Substitutions in a nanobody designed against ChrR

The target is the anti-ECF sigma factor ChrR from an unclassified Marinomonas.

Target sequence: MLNMDFLKEVLIDSKALDWQASPMAGVWRKPLAREEAERGHATSIVKYEAGSFFRTHPHPGGEEIFVIKGTFSDESGDYHAGAYFRNPPGTSHAPHSKNGCELFVKLHQFKVNDTEQVFIDTSVFVNEDAGFHLLHEHEEESVYWIKLTQISDLSRLNENSKETNSIEFLMLEGDLSYNNNLLNEGVWFRTHDFQVDNLNIERYAILLCKIGHF

Starting nanobody, numbered sequentially along the chain: QVQLVESGGGLVQAGDSLTLSCAASGRLSGINTFGWFRQHPGKEREFVASILVSGGSTYYADSVKGRFTISRDDVKNMVYLQMNSLKPEDTAVYYCAASYIQSTRLRVKYFDYWGQGTQVTVSS

Predicted complex (target, then binder):
């Protein structure tokens, strides 16, 4: 079990983690949260080596993916950096990466009735002054792409997080601090007691944010 | 940054046909879905139809399947709703909407941009 106590706050700089081999040659992982079983709950940074290609495999518990760098590909086409997509249980594909990629991946975390297949290209938001974009919502669970430039940009994050206080995010760009802990590119943060007033914007920040899923 | 303008609404009789048009302008990069929603008096907006930018797949509410057809002209950035066999129950304000999300299940909350609406009234 890794970080499966959701009552504990977790802050991990994924840049400081070593790549671990996966069962698939050419695929490497930085585990962030996971059960012991290969088909259990897993949240990881995943790297596909350039030239990798893998047989069609199912998604029995579903998969949620954000492309951090490079290009991830399957039968539906190419997903470039900034792509967010969800493949619910019962879907399958044969993934490959001609030039390599890095992904943020959440496996086996779909609720039974969460059957939406979703795609959005968040790269189109990068040059906005600020942004708060819904990527997916199911029951109390929501996923956002967020760009923060000044304190007033926190109002929508506050409104969408204060009822549950359960938040998880990955820093995609920029710098934040939370209770005087620096959060920069590649830092993964999860807490059940989120207080927006403890967040400070050091420069600007772009984050992939999930709220209410625990 | 995206503007949507509906037209083509009006008063018709039951059994008539009507075509709604939606002109899309502005920064359309990244828009993956256009849709039509409607709002009956005193009710919340409800989904009518949607069309994906990539591939042109269409989706319809059960209440309009077989009667309504959504289509798109990507050169002119126009979205159309062809409404056939109109019923008094189709009386509503119809809204064009646009979303960055490509999804197999469409919700009002997924749509970032909305037109001002056009009234369709179907008399018996």

All structures and outcomes here are computed predictions, and none has been confirmed by experiment.

1. Problem: What happens to affinity for the target when Tyr100→Ile is introduced into the binder? Solution: Predicted affinity falls sharply. Tyr100, in the binder's CDR3 loop, rests against target Ile120, Val124 and Phe125, and the variant cannot be placed reliably. Isoleucine probably covers this hydrophobic patch less well than a broad aromatic ring.

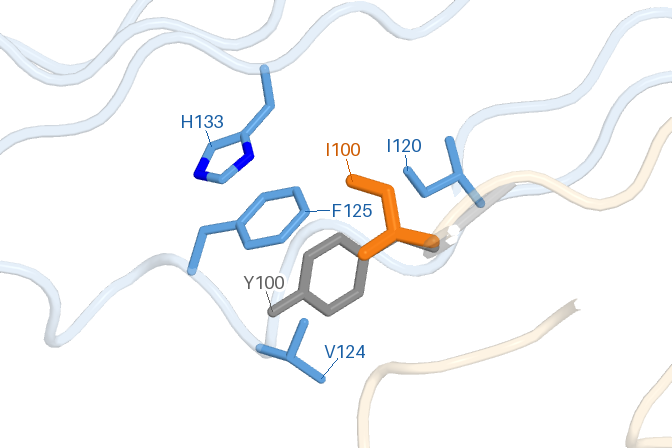
Tyr100→Ile is laid onto the parent's pose, with the old side chain gray, the new one orange, and target Ile120, Val124, Phe125 and His133 blue. The close-ups each come from a single predicted structure, whose polar contacts are dashed; the description keeps to bonds found in a majority of the models.

2. Problem: Does Arg107→Gln in CDR3 favour binding or disfavour it? Solution: It strongly disfavours predicted binding. Arginine forms a salt bridge with target Glu116 and a hydrogen bond to the backbone of target Glu137. Neutral glutamine cannot pair charges, which may be why the variant has no dependable pose.

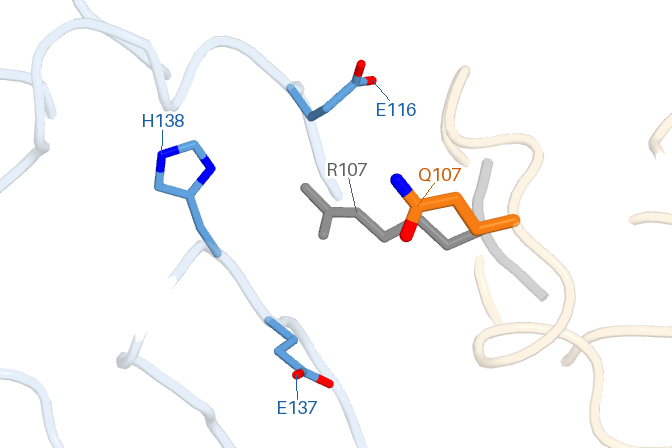
Arg107→Gln is shown with target Glu116, Glu137 and His138.

3. Problem: Is the CDR3 variant Ile101→Phe affinity-enhancing, affinity-reducing or neutral? Solution: Strongly affinity-reducing, as modelled. Isoleucine sits against target Leu135, whereas the variant's placement is uncertain. Both side chains are hydrophobic, so the ring's size or shape is the likely obstacle.

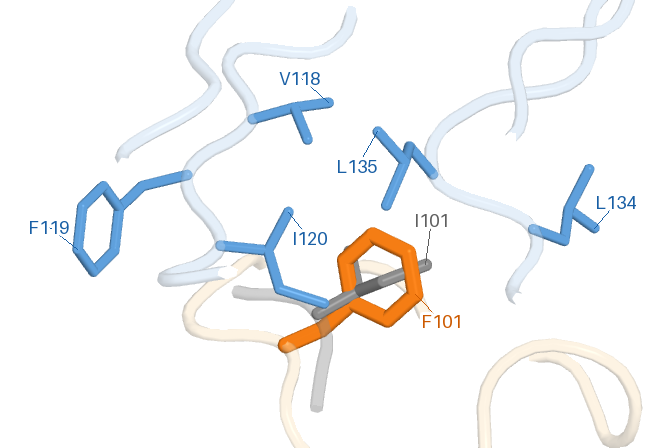
Ile101→Phe is shown with target Val118, Phe119, Ile120, Leu134 and Leu135.

4. Problem: What happens to affinity with Ser103→Val in CDR3? Solution: Computed affinity drops steeply. Serine only grazes target Glu116, Gln117 and Val118, yet with valine no convincing complex emerges. The space may be too tight for a branched side chain.

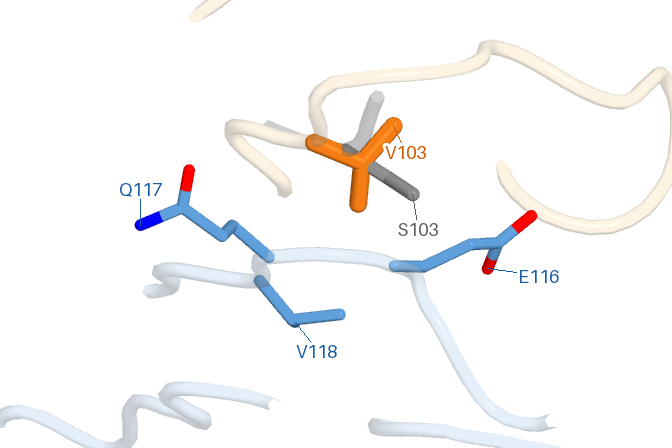
Ser103→Val is shown with target Glu116, Gln117 and Val118.

5. Problem: Does the binder substitution Arg107→Tyr favour binding or disfavour it? Solution: It disfavours modelled binding, and the pose becomes unreliable. Tyrosine can donate a hydrogen bond, but it cannot reproduce arginine's salt bridge to target Glu116, again suggesting a need for positive charge.

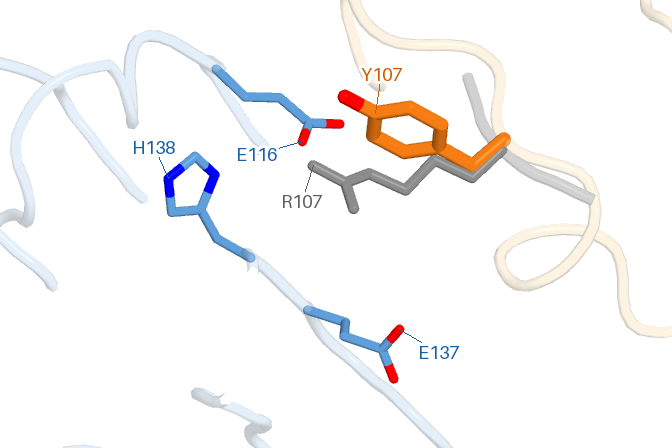
Arg107→Tyr is shown with target Glu116, Glu137 and His138.

6. Problem: Is the CDR3 variant Arg105→Ile affinity-enhancing, affinity-reducing or neutral? Solution: Affinity-enhancing, by prediction. Both side chains lie against target Glu116, and binder Tyr110 loses its hydrogen bond to target His136, so the contacts do not explain the gain. This variant becomes the parent.

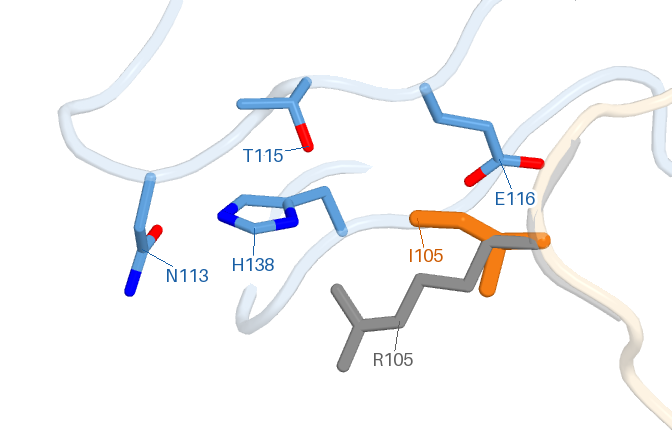
Arg105→Ile is shown with target Asn113, Thr115, Glu116 and His138.

7. Problem: What happens to affinity when Asp112→Gly is introduced into CDR3? Solution: Predicted affinity falls. Neither residue keeps a lasting contact with the target, so any cause is presumably indirect; glycine may loosen the loop.

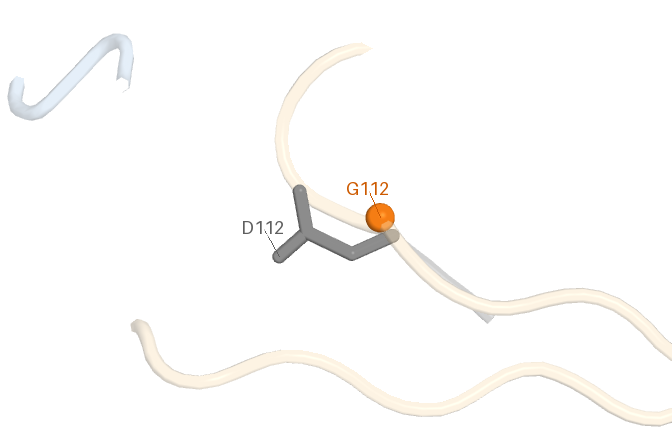
Asp112→Gly is shown with no target residue close enough to draw.

8. Problem: Does Gln102→Trp in CDR3 favour binding or disfavour it? Solution: It disfavours computed binding. Tryptophan keeps glutamine's packing and backbone-to-backbone hydrogen bond with target Phe119, and also reaches target Gln117 and Val118. The contacts leave the decline unexplained, but show that touching more surface need not help.

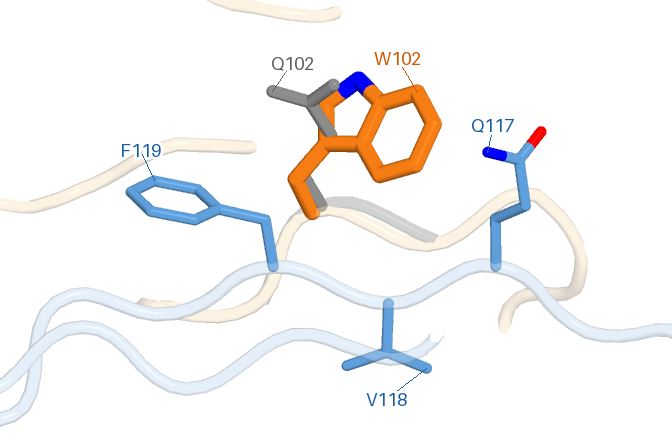
Gln102→Trp is shown with target Gln117, Val118 and Phe119.

9. Problem: Is the CDR3 variant combining Thr104→Pro, Ile105→Lys and Leu106→Gly affinity-enhancing, affinity-reducing or neutral? Solution: Strongly affinity-reducing, by prediction. Threonine hydrogen-bonds to the backbone of target Gln117, which proline, lacking both an amide hydrogen and a hydroxyl, merely brushes. Binder Lys105 still meets target Glu116, but binder Tyr110 loses its hold on that residue. Binder position 106 has no stable contact before or after. Proline is a plausible culprit, though its effect is not isolated.

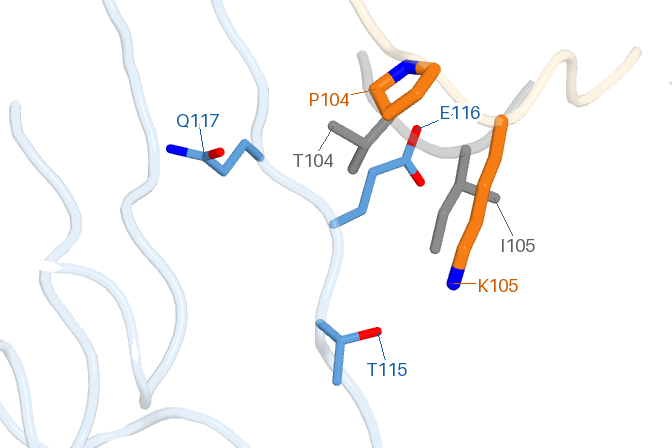
Thr104→Pro and Ile105→Lys are shown with target Thr115, Glu116 and Gln117.

10. Problem: What happens to affinity when Ser103→Thr is introduced into the binder? Solution: Modelled affinity falls sharply. In this parent, serine nestles against target Glu116 and hydrogen-bonds to it. Threonine retains a hydroxyl yet yields no trustworthy pose, suggesting that even an extra methyl group crowds the site.

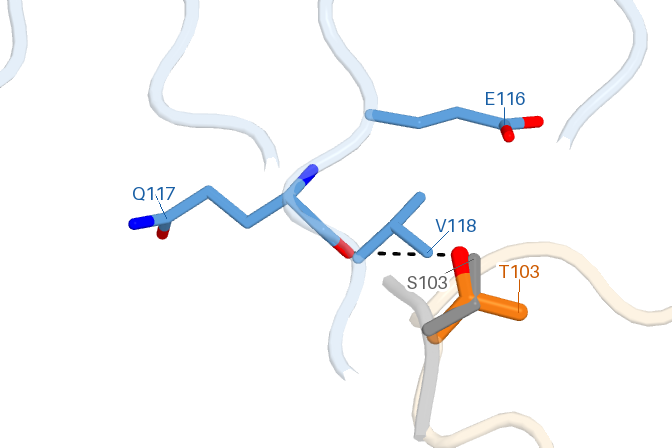
Ser103→Thr is shown with target Glu116, Gln117 and Val118.

11. Problem: Does the binder substitution Thr104→Asn favour binding or disfavour it? Solution: It favours predicted binding. Asparagine preserves threonine's hydrogen bonding and packing with target Gln117 and adds a hydrogen bond to the backbone of target Thr115. Its amide probably reaches backbone that the shorter hydroxyl side chain misses. Asn104 is carried forward.

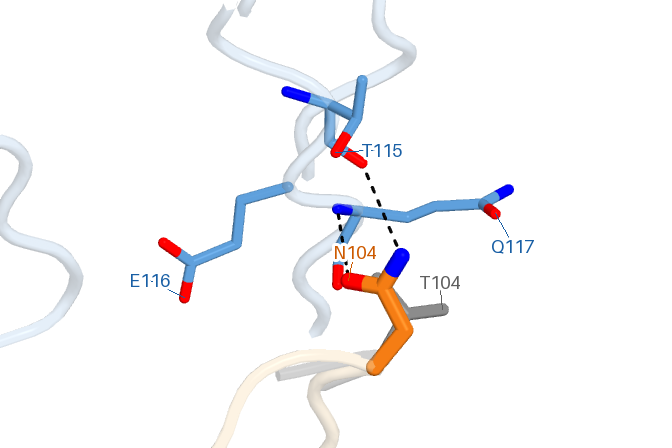
Thr104→Asn is shown with target Thr115, Glu116 and Gln117.

12. Problem: Is the binder variant Ser103→Leu affinity-enhancing, affinity-reducing or neutral? Solution: Strongly affinity-reducing, as computed. Serine now hydrogen-bonds to target Glu116 and the backbone of target Gln117. Leucine's bulkier, nonpolar side chain can do neither, which may explain why the variant cannot be positioned with confidence.

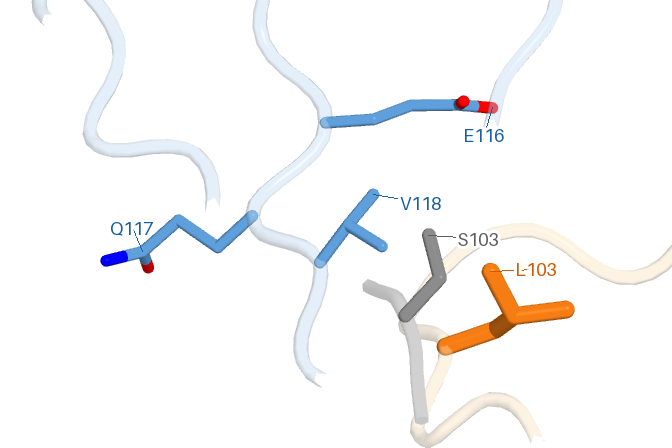
Ser103→Leu is shown with target Glu116, Gln117 and Val118.

13. Problem: What happens to affinity when Phe34→Met in CDR1 joins Asn104→Thr and Ile105→Gly in CDR3? Solution: Predicted affinity falls. Threonine gives up the bond to target Thr115, and glycine scarcely reaches target Glu116. Binder Tyr110 stops packing against that glutamate, although binder Arg107 gains a salt bridge with target Glu137. Binder position 34 has no persistent target contact either way. The lost contacts may outweigh the gain, but no single substitution can be blamed.

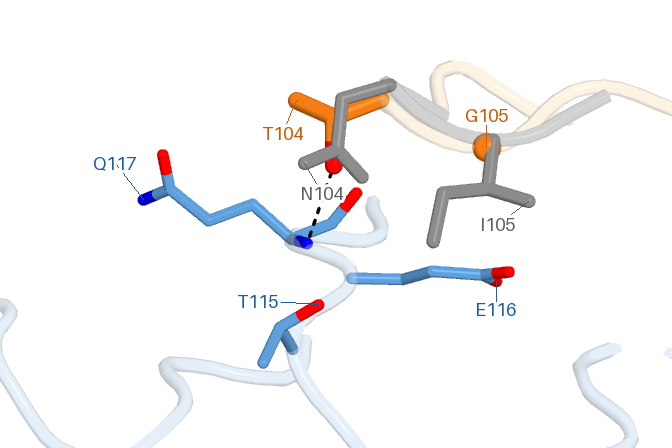
Asn104→Thr and Ile105→Gly are shown with target Thr115, Glu116 and Gln117.

14. Problem: Does Tyr100→Ile favour binding or disfavour it in the current parent? Solution: It strongly disfavours modelled binding, again leaving the pose in doubt. The binder's Asn104 and Ile105 apparently cannot compensate for removing the ring from target Ile120, Val124 and Phe125.

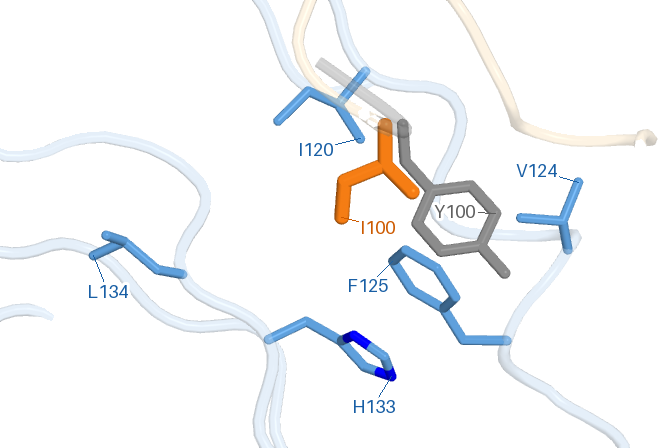
Tyr100→Ile is shown with target Ile120, Val124, Phe125, His133 and Leu134.

15. Problem: Is the binder variant Ile101→Val affinity-enhancing, affinity-reducing or neutral? Solution: Affinity-reducing, by prediction. Isoleucine presses against target Ile120 and Leu135, while valine only skims them and their neighbours. Binder Ser103 gains packing with target Glu116, but the shorter valine probably underfills its hydrophobic site.

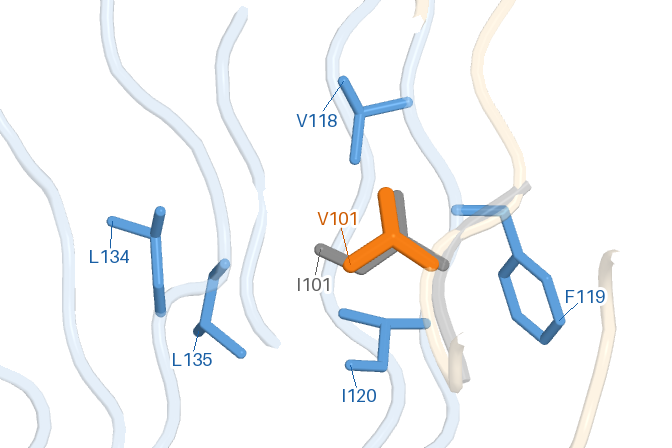
Ile101→Val is shown with target Val118, Phe119, Ile120, Leu134 and Leu135.

16. Problem: What happens to affinity with Ser29→Leu in CDR1, Leu52→Tyr in CDR2 and Lys109→Arg in CDR3 together? Solution: Computed affinity rises. Binder Leu29 meets target Val124, where serine has no steady contact. Binder Arg109 keeps lysine's packing and salt bridge with target Glu137 and also lies against target Leu134. Neither residue at binder position 52 engages the target consistently. The added packing may explain the gain, though the credit cannot be divided. All three substitutions pass into the parent.

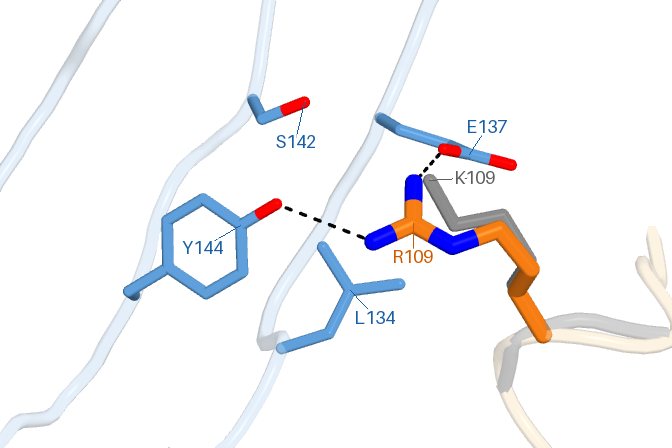
Lys109→Arg is shown with target Leu134, Glu137, Ser142 and Tyr144.

17. Problem: Does the binder substitution Asn104→Ser favour binding or disfavour it? Solution: It disfavours predicted binding. Serine keeps the hydrogen bonding with target Gln117 but loses the packing there and the bond to target Thr115. Like threonine, it seems too short to span both residues.

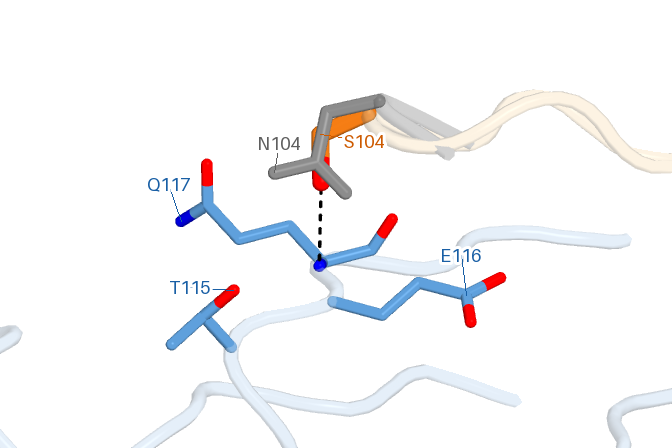
Asn104→Ser is shown with target Thr115, Glu116 and Gln117.

18. Problem: Is the binder variant Ile105→Tyr affinity-enhancing, affinity-reducing or neutral? Solution: About neutral, as modelled. Tyrosine leans on target Glu116 as isoleucine does, and seems an adequate stand-in, although that glutamate loses its hydrogen bond with binder Ser103 and its packing with binder Tyr110. The parent keeps Ile105.

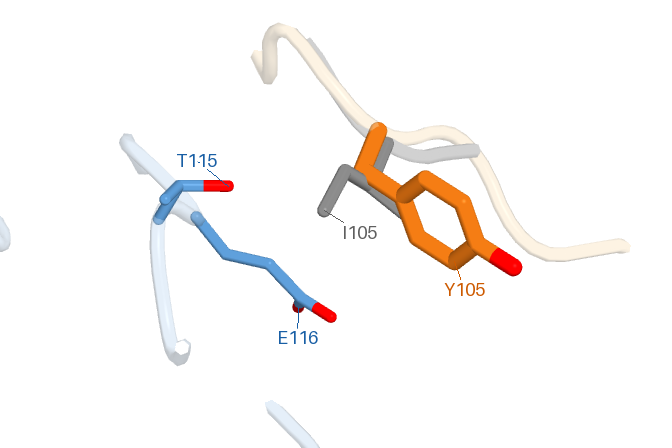
Ile105→Tyr is shown with target Thr115 and Glu116.

The best design is variant 16, which carries Ser29→Leu, Leu52→Tyr, Thr104→Asn, Arg105→Ile and Lys109→Arg. It is predicted to bind far better than the starting nanobody, and its interface is modelled with confidence.

Final sequence: QVQLVESGGGLVQAGDSLTLSCAASGRLLGINTFGWFRQHPGKEREFVASIYVSGGSTYYADSVKGRFTISRDDVKNMVYLQMNSLKPEDTAVYYCAASYIQSNILRVRYFDYWGQGTQVTVSS

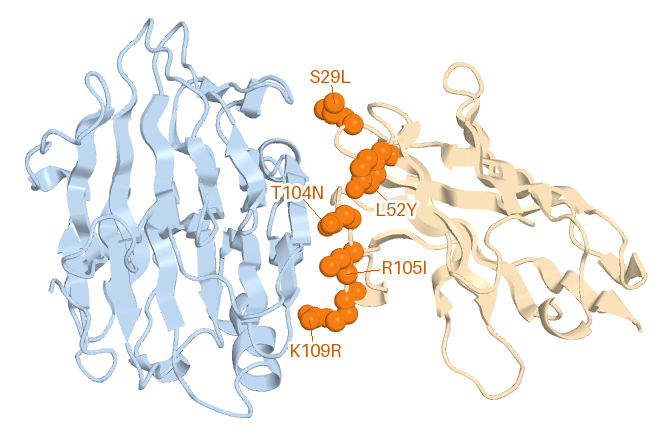
The whole final complex shows the target in pale blue and the binder in pale orange, with side chains that differ from the start as orange spheres.

What does this target want from a binder? The predictions favour a CDR3 that pairs its backbone, at positions 102 and 104, with the target strand at Phe119 and Gln117. Along this stretch they prefer glutamine to tryptophan at binder position 102, a small serine at 103, and asparagine at 104 to reach target Thr115. The target's hydrophobic surface of Ile120, Val124, Phe125 and Leu135 is best met by the binder's aromatic Tyr100 and medium-sized Ile101.

The predictions also favour positive side chains at binder positions 107 and 109, facing target Glu116 and Glu137, with binder Tyr110 packing and hydrogen-bonding alongside. Binder position 105 does well with a sizeable uncharged residue, isoleucine or tyrosine, despite its acidic neighbour on the target. The binder's Leu29, Tyr52 and Arg109 are supported as improvements only as a group.

In the binder, the predictions argue against losing the ring at 100, making 101 larger or smaller, enlarging 103, shortening 104, removing the charge at 107, or placing glycine at 112. Proline at 104 and glycine at 105 or 106 are also suspect, though each appears only in combination with other substitutions.